# Side-chain replacements in a minibinder for Protein angel homolog 2

The target was isoform 4 of Protein angel homolog 2, from Euteleostomi, possibly a single domain of it.

Target sequence: MSYNILSQDLLEDNSHLYRHCRRPVLHWSFRFPNILKEIKHFDADVLCLQEVQEDHYGTEIRPSLESLGYHCEYKMKTGRKPDGCAICFKHSRFSLLSVNPVEFCRRDIPLLDRDNIGLVLLLQPKIPRAASPSICIANTHLLYNPRRGDIKLTQLAMLLAEIANVTHRKDGSSCPIVMCGDFNSVPGSPLYSFIKEGKLNYEGLAIGKVSA

Starting binder sequence: SKKRKPKFRLKYDDDDDDDDDDDDDEQDVELEFEQFEKDGKRMFRINSTYRYANSDKVKRKVYTIDLNN

Computed backbone of the complex, before any changes:
């Protein structure tokens, strides 16, 4: 399950986007019980959460998900950003092999001069018949700006480099990869096709424009 | 060393972004990425090519970073 839970600080900073909503329904105290009810109802083995505000994660989100049988890993954005990404998985279904946070920000590189992160876990299924391969779970939240598709692609390429490193097998066996997140891409865009199909042709691809 | 080198070409047609500077002369950006190992460190190279509208001018920028840093 991939879910953008909308950080309260980012909601309040962008309140003009939510003028059509009643103010009480925009409060975290109203939103969180409904978010938790949705998570309980869906009952996914793995959750990928975006816009997870750090203080809410520590006080409410992580404890509530742990009480539902989830193990949670979290990576906060760099800089003074209030939020990050989480990957949560059921203890009964998986054991954790590695936690691989990725910081995309490099201040000296214009294509990476943005505070953002990814998170990559390697999980081992807990099957009594022990023949199941490890599974790689990746989560991120790419920036919304439709004019900076170059930054989005560079951050994505850096995430894919970490996934390749985490899933590298000396014996050549395959490791299933689940790439979750909020990519802020429209259906039909080259980025959307790259993520969804997992086989976008890198060589010879020419994208005349990136659009929202 | 990775053999796959994705190439992406992007156009800018909107200049109201407050996160970064827009160059109105740059019409296309082509990106190519490489991962390789040097002295036991994972390295990531970014090759960018900028093409200007109505010009033969091409600007190339190359960045290399340590993925462990």
């Amino acid at each position: 399950m991939s879910y953008n839970i909308l950080s309260q600080d980012l909601l309040e900073d962008n309140s003009h986007l939510y003028r059509h909503c009643r103010r009480p329904v925009l409060h975290w105290s109203f939103r969180f019980p409904n978010i938790l009810k949705e998570i309980k109802h869906f009952d996914a083995d793995v959750l990928c959460l975006q816009e997870v505000q750090e203080d809410h994660y520590g006080t409410e989100i992580r404890p509530s998900l742990e009480s539902l049988g989830y193990h949670c890993e979290y990576k906060m954005k760099t800089g003074r950003k209030p939020d990050g990404c989480a990957i949560c998985f059921k203890h009964s279904r998986f054991s954790l092999l590695s936690v691989n946070p990725v910081e995309f920000c490099r201040r000296d590189i214009p294509l990476l001069d943005r505070d953002n992160i990814g998170l990559v876990l390697l999980l081992q299924p807990k099957i009594p018949r022990a023949a199941s391969p490890s599974i790689c779970i990746a989560n991120t939240h790419l920036l919304y700006n439709p004019r900076r598709g170059d930054i989005k692609l560079t951050q994505l390429a850096m995430l894919l480099a970490e996934i390749a490193n985490v899933t590298h097998r000396k014996d050549g066996s395959s490791c299933p990869i689940v790439m979750c997140g909020d990519f802020n891409s429209v259906p039909g865009s080259p980025l959307y096709s790259f993520i969804k199909e997992g086989k976008l042709n890198y060589e010879g691809l020419a994208i005349g424009k990136v659009s929202a | 060393s990775k053999k796959r080198k994705p190439k992406f070409r992007l156009k800018y047609d909107d200049d109201d972004d407050d996160d970064d500077d827009d160059d109105d002369d740059e019409q296309d950006v082509e990106l190519e990425f490489e991962q390789f190992e040097k002295d036991g460190k994972r390295m990531f190279r970014i090759n960018s090519t900028y093409r200007y509208a109505n010009s033969d001018k091409v600007k190339r920028k190359v960045y290399t970073i340590d993925l462990n840093n």

All structures and binding effects here were computed, and only experiments could confirm them.

## Trial 1: p.Pro6Ala

The replacement p.Pro6Ala left the design a stronger predicted binder. Pro6, in the binder's first strand, had rested against target Tyr202. With alanine the pose shifted, and this position lay against target Phe194 and Leu200. Binder Arg4 also reached target Leu160, binder Phe33 reached target Phe194, and binder Asp14 formed a salt bridge with target Arg147.

Proline restricts the backbone and often fits strands poorly, so removing it may have let this strand settle onto the hydrophobic patch. The variant became the template, the best design so far and the basis for comparison.

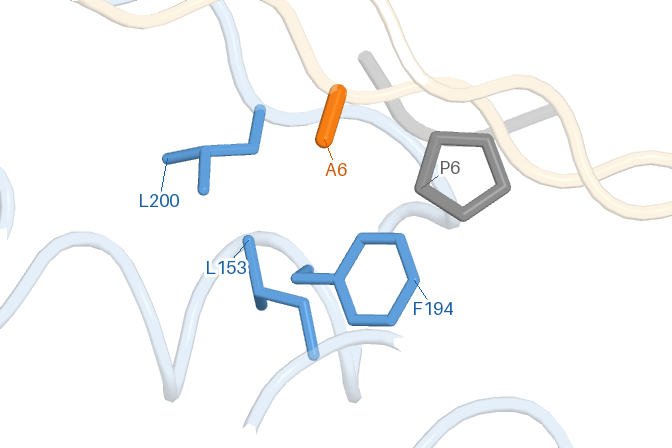
The p.Pro6Ala site near target Leu153, Phe194 and Leu200, with the old binder laid onto the new pose, the old side chain gray, the new one orange and target residues blue. In every panel, a dashed line is a polar contact in that particular model; a bond that most other predictions lack is treated as absent in the text.

## Trial 2: p.Lys7Arg

The modelled interface after p.Lys7Arg was plausibly as stable as before. Lysine and arginine in this first-strand position both made backbone hydrogen bonds with target Leu200 and Tyr202, a pairing that needs no particular side chain. The salt bridge from binder Asp14 disappeared at no evident cost. The template kept lysine.

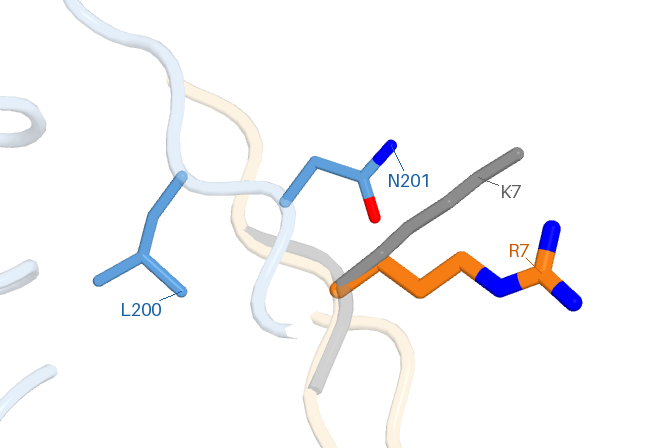
The p.Lys7Arg replacement beside target Leu200 and Asn201.

## Trial 3: p.Arg9Leu

The computed verdict on p.Arg9Leu was that it was inconsequential. Further along the first strand, Arg9 had only grazed target Leu205 and Ile207. Leucine settled against target Gly204 and Leu205 and made backbone hydrogen bonds with Leu205 and Ile207. Why these added contacts brought no benefit was unclear, and arginine stayed.

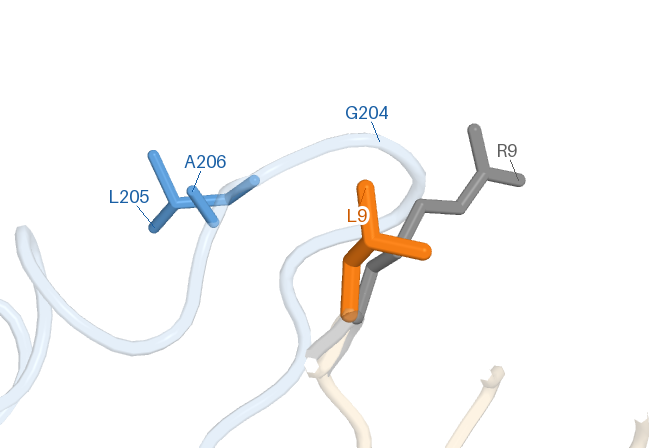
The p.Arg9Leu replacement with target Gly204, Leu205 and Ala206.

## Trial 4: p.Ile65Leu

For the p.Ile65Leu variant, expected binding was on par with the template's. Ile65, in the binder's fourth strand, had touched target Arg106, Ile109 and Met158. Leucine kept the two loop contacts but lost Met158. The isomers differ only in branching, and either apparently covered the loop adequately. Isoleucine was retained.

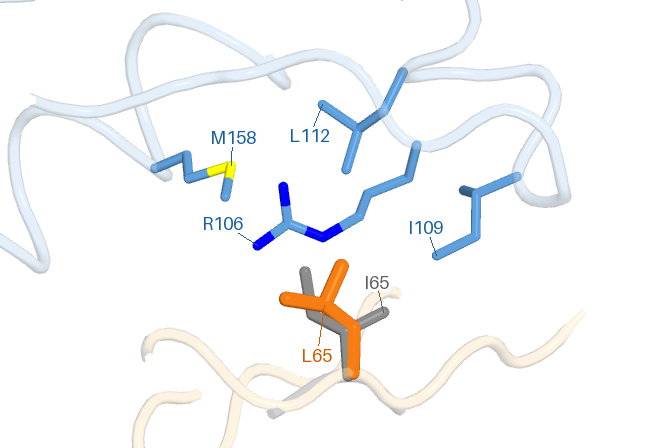
The p.Ile65Leu replacement among target Arg106, Ile109, Leu112 and Met158.

## Trial 5: p.Lys7Ile

Introducing p.Lys7Ile left predicted binding intact. Isoleucine removed the positive charge and added a branched side chain well suited to strands, yet the backbone bonds to target Leu200 and Tyr202 were the same. Charge here seemed to matter little, and the template was unchanged.

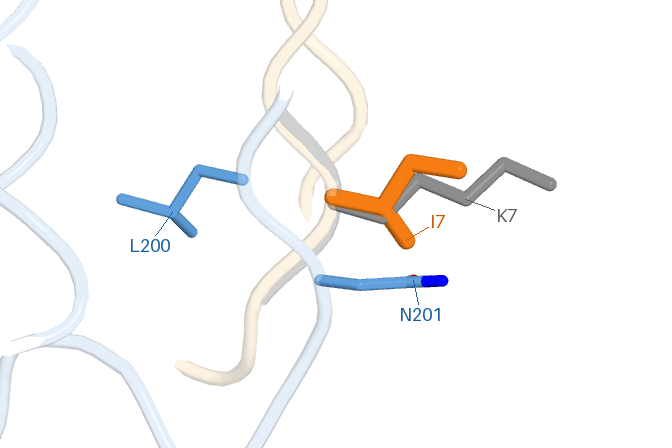
The p.Lys7Ile replacement next to target Leu200 and Asn201.

## Trial 6: p.Arg4Met

After p.Arg4Met, the modelled binder held the target about as tightly as the template did. Arg4, early in the first strand, had lain against target Leu160, Phe194 and Gly198 and hydrogen-bonded to the backbone of Phe194 and Ile195. Methionine gave up those bonds and touched target Ala157, Leu160 and Phe194, while binder Asp14 lost its salt bridge. A flexible hydrophobic chain apparently served as well as arginine, but was not adopted.

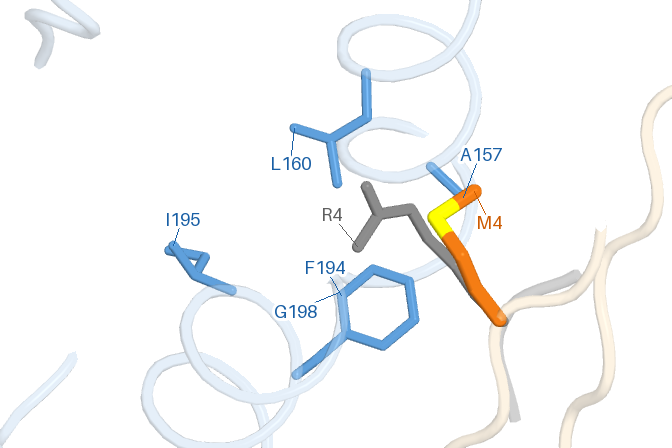
The p.Arg4Met replacement with target Ala157, Leu160, Phe194, Ile195 and Gly198.

## Trial 7: p.Tyr12Phe

With p.Tyr12Phe, the design remained an equally good binder in the prediction. Both rings, in the loop after the binder's first strand, leaned on target Arg147, although the bridge from binder Asp14 to that arginine was lost. The tyrosine hydroxyl therefore appeared dispensable in this pose. Tyrosine stayed.

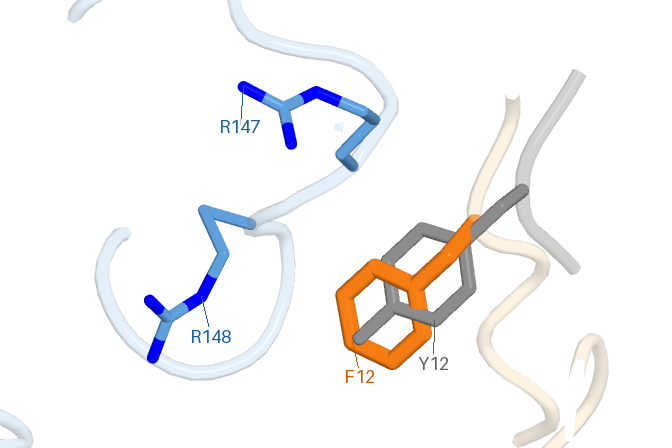
The p.Tyr12Phe replacement near target Arg147 and Arg148.

## Trial 8: p.Phe8Leu

Following p.Phe8Leu, the computed interface looked about as stable as the template's. Phe8, in the first strand, had sat against Asp150 and Leu153 on a target helix. Leucine preserved both contacts and added target Tyr202, suggesting that this site accepted aliphatic as well as aromatic bulk. The template kept phenylalanine.

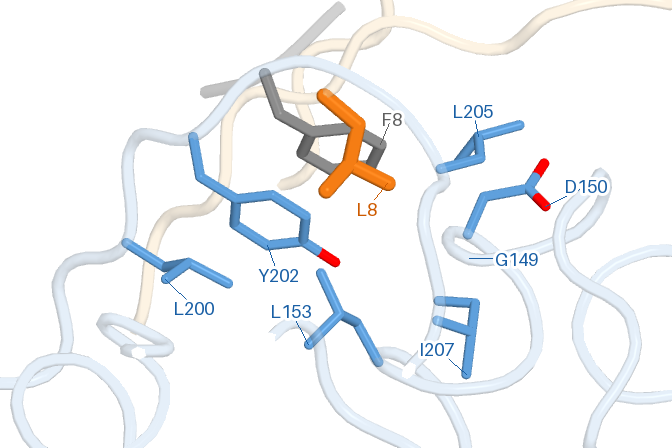
The p.Phe8Leu replacement with target Gly149, Asp150, Leu153, Leu200, Tyr202, Leu205 and Ile207.

## Trial 9: p.Arg4Ala

The prediction judged p.Arg4Ala to be of little consequence. Alanine made no lasting contact with the target, giving up arginine's packing and its hydrogen bonds to the backbone of target Phe194 and Ile195. Those interactions evidently contributed little overall, perhaps because pinning down a long, charged side chain has its own cost. The replacement was not kept.

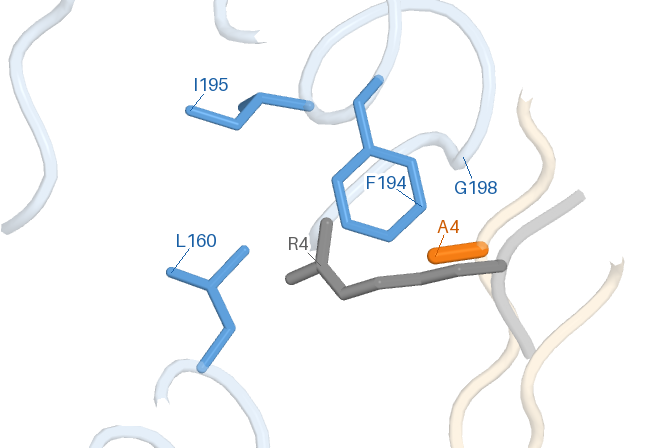
The p.Arg4Ala replacement with target Leu160, Phe194, Ile195 and Gly198.

## Trial 10: p.Arg4Phe

The p.Arg4Phe variant was expected to bind on a level with the template. In place of arginine's packing and hydrogen bonds, phenylalanine merely brushed target Leu160, and the binder's Asp14 bridge was absent. The ring seemed to engage the surface too little to help. Arginine remained.

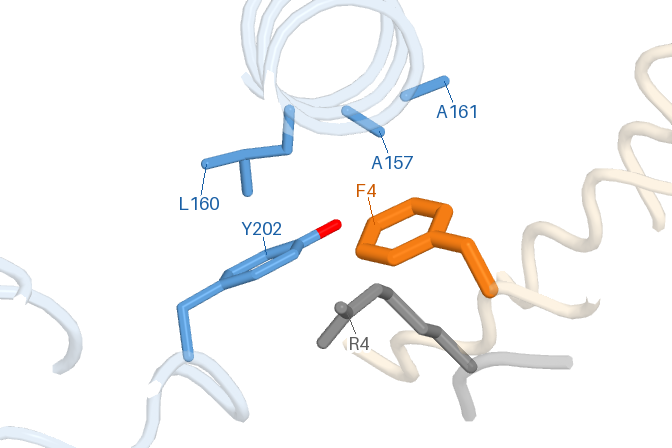
The p.Arg4Phe site near target Ala157, Leu160, Ala161 and Tyr202, with the old binder laid onto the new pose.

## Trial 11: p.Phe44Leu

Introducing p.Phe44Leu preserved predicted binding. Phe44, in the binder's third strand, had covered Ala157, Met158 and Ala161 on the target helix, whereas the smaller leucine scarcely reached Met158. Binder Ile46 also lost target Leu112 and Thr154, and binder Ile65 lost target Arg106.

In exchange, binder Leu31 met target Leu153, and binder Asp66 gained a backbone hydrogen bond with target Arg106. This rearrangement may have compensated for the missing ring. Phenylalanine was retained.

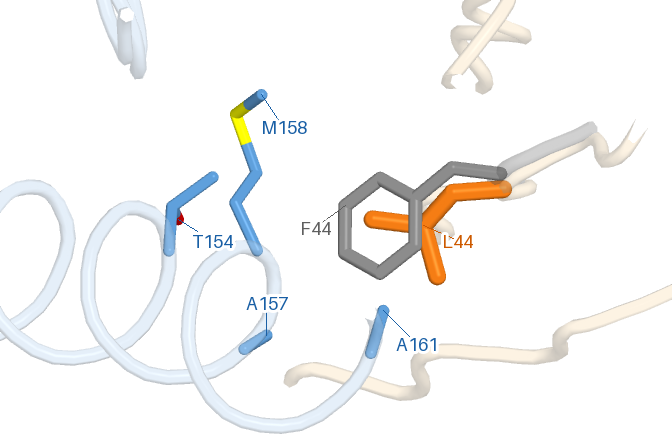
The p.Phe44Leu replacement facing target Thr154, Ala157, Met158 and Ala161.

## Trial 12: p.Lys7Phe

After p.Lys7Phe, the binder's predicted grip was much like the template's. The backbone bonds to target Leu200 and Tyr202 persisted, while the binder's Asp14 bridge dropped out. Basic, branched and aromatic residues had now behaved alike, suggesting that position 7 worked through its main chain. Lysine stayed.

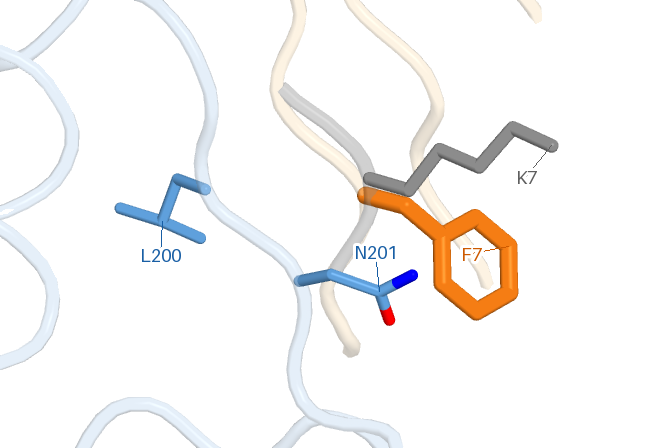
The p.Lys7Phe replacement alongside target Leu200 and Asn201.

## Trial 13: p.Arg9Ile

The replacement p.Arg9Ile gave an equally good predicted binder. Isoleucine traded arginine's glancing contacts with target Leu205 and Ile207 for packing against Glu203 and Gly204, and binder Asp14 lost its bridge. As with leucine, closer contact with this stretch of the target offered no apparent reward. The template was unchanged.

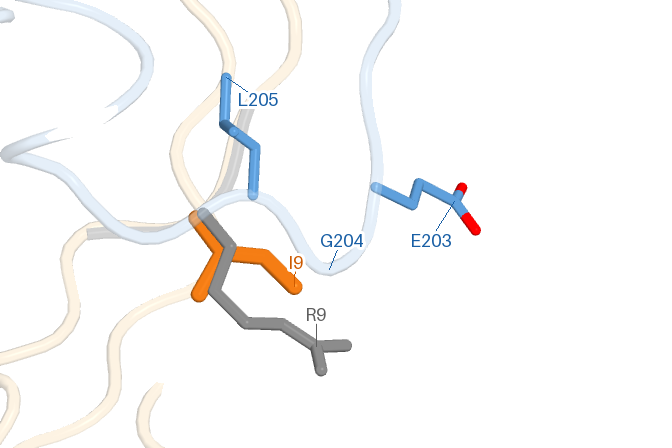
The p.Arg9Ile replacement with target Glu203, Gly204 and Leu205.

## Trial 14: p.Arg4Trp

The modelled interface after p.Arg4Trp was plausibly more stable. Tryptophan kept arginine's contacts with target Leu160, Phe194 and Gly198 and added Ala161, while giving up the hydrogen bonds to the target backbone. Binder Phe8 gained target Leu200, and the binder's Asp14 bridge was lost.

The broad, rigid indole probably covered this largely nonpolar patch more effectively than the alternatives. Hydrophobicity or aromaticity alone could not explain the gain, since methionine and phenylalanine had only matched arginine. This variant, carrying Ala6 and Trp4, became the template.

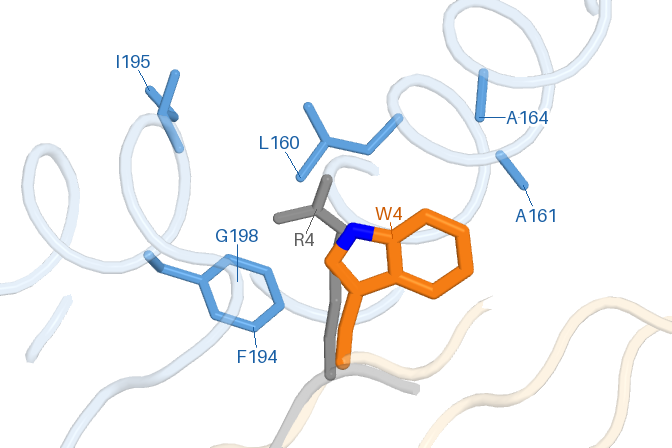
The p.Arg4Trp replacement with target Leu160, Ala161, Ala164, Phe194, Ile195 and Gly198.

## Trial 15: p.Leu10Val

The computed effect of p.Leu10Val was judged neutral against the new template. Leu10, in the first strand, had rested on target Asp150. The shorter valine lost that contact and only skimmed target Ile207, while binder Leu31 gained target Leu153. That gain may have offset the loss. Leucine stayed.

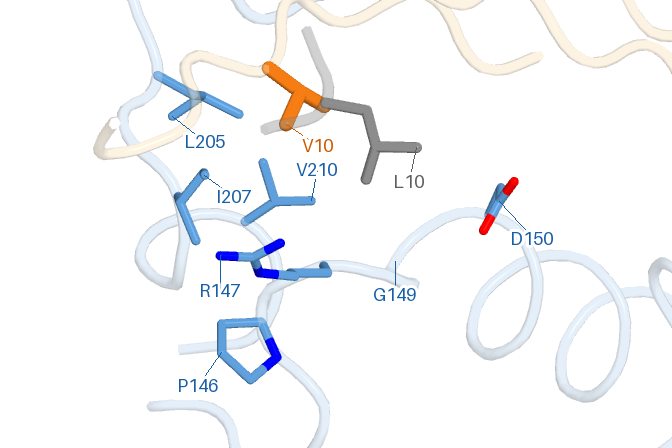
The p.Leu10Val replacement with target Pro146, Arg147, Gly149, Asp150, Leu205, Ile207 and Val210.

## Trial 16: p.Lys11Trp

For p.Lys11Trp, expected binding was comparable to the template's. Lys11, in a binder loop, had no persistent partner on the target. Tryptophan reached target Leu205 and Ala206, and binder Ile65 touched target Met158. The new contacts did not explain the unchanged prediction, though they echoed the results at position 9. Lysine was kept.

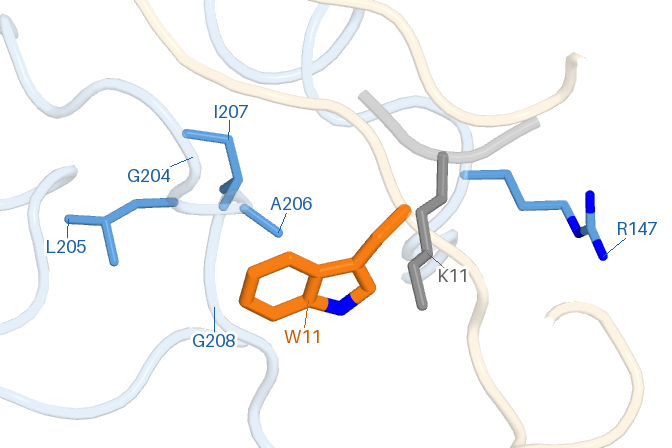
The p.Lys11Trp replacement with target Arg147, Gly204, Leu205, Ala206, Ile207 and Gly208.

## Trial 17: p.Glu26Asp

Introducing p.Glu26Asp left computed binding essentially where it was. Neither residue, in the binder's long acidic loop, made steady contact with the target. Shortening the side chain while keeping its charge probably changed little that the target could sense. Glutamate remained.

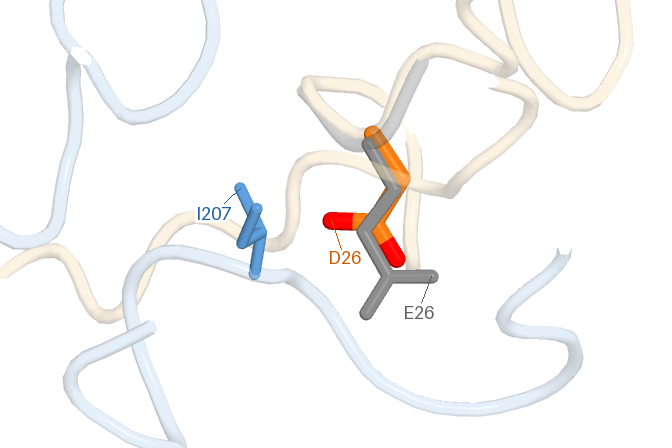
The p.Glu26Asp replacement with target Ile207.

## Trial 18: p.Asp19Pro

After p.Asp19Pro, the binder was predicted to hold on about as firmly as the template. Proline removed a charge and restricted the backbone of the same acidic loop, but neither residue engaged the target. Proline was presumably tolerated because it lay away from the interface. Aspartate stayed.

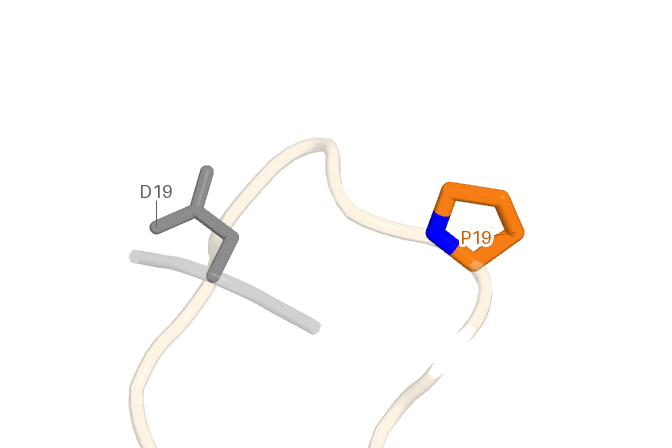
The p.Asp19Pro site, with the old binder laid onto the new pose and no target residue near enough to draw.

## The design with p.Arg4Trp + p.Pro6Ala

The best design overall carried p.Arg4Trp + p.Pro6Ala. Its predicted binding was far better than the starting design's, and its interface was modelled with confidence.

Final binder sequence: SKKWKAKFRLKYDDDDDDDDDDDDDEQDVELEFEQFEKDGKRMFRINSTYRYANSDKVKRKVYTIDLNN

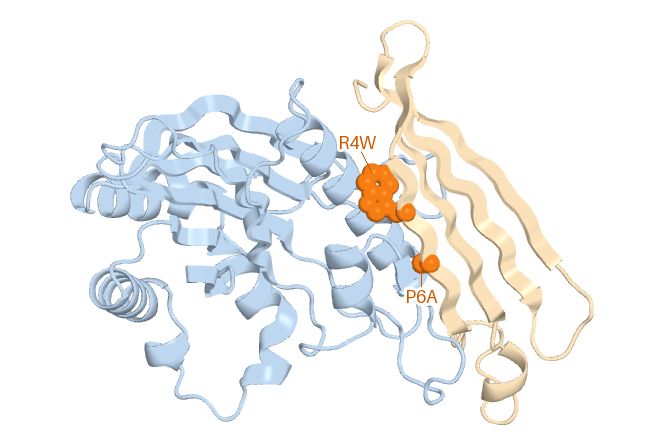
The whole final complex, with the target pale blue, the binder pale orange and the side chains that differ from the start as orange spheres.

## What the predictions favored for this target

The predictions favored a first strand fitted closely to the surface around target Phe194. That meant a broad tryptophan at binder position 4, spanning target Leu160, Ala161, Phe194 and Gly198, and alanine rather than proline at position 6, against target Phe194 and Leu200. Binder positions 5 and 7 paired their backbones with target Gly198, Leu200 and Tyr202, and position 7 accepted every side chain tried.

Hydrophobic binder residues carried much of the remaining interface. Phe8, Leu10, Leu31, Phe33, Phe44 and Ile46 lined the target helix from Asp150 to Ala161, while Tyr63 and Ile65 covered the target loop around Ile109. Aliphatic alternatives were tolerated at positions 8, 10, 44 and 65. Among the polar contacts, binder Arg42 engaged target Glu162 and Asn165, binder Gln35 bonded to the backbone of target Ala161, and binder Tyr50 bonded to target Asp150, though none of these was tested by replacement.

No replacement was predicted to weaken binding, so the only residue choices the predictions argued against were proline at position 6 and settling for less than tryptophan's coverage at position 4. They also gave little reason to preserve the binder's Asp14 salt bridge, to adjust its acidic loop at positions 19 and 26, or to pursue extra contacts around target Leu205.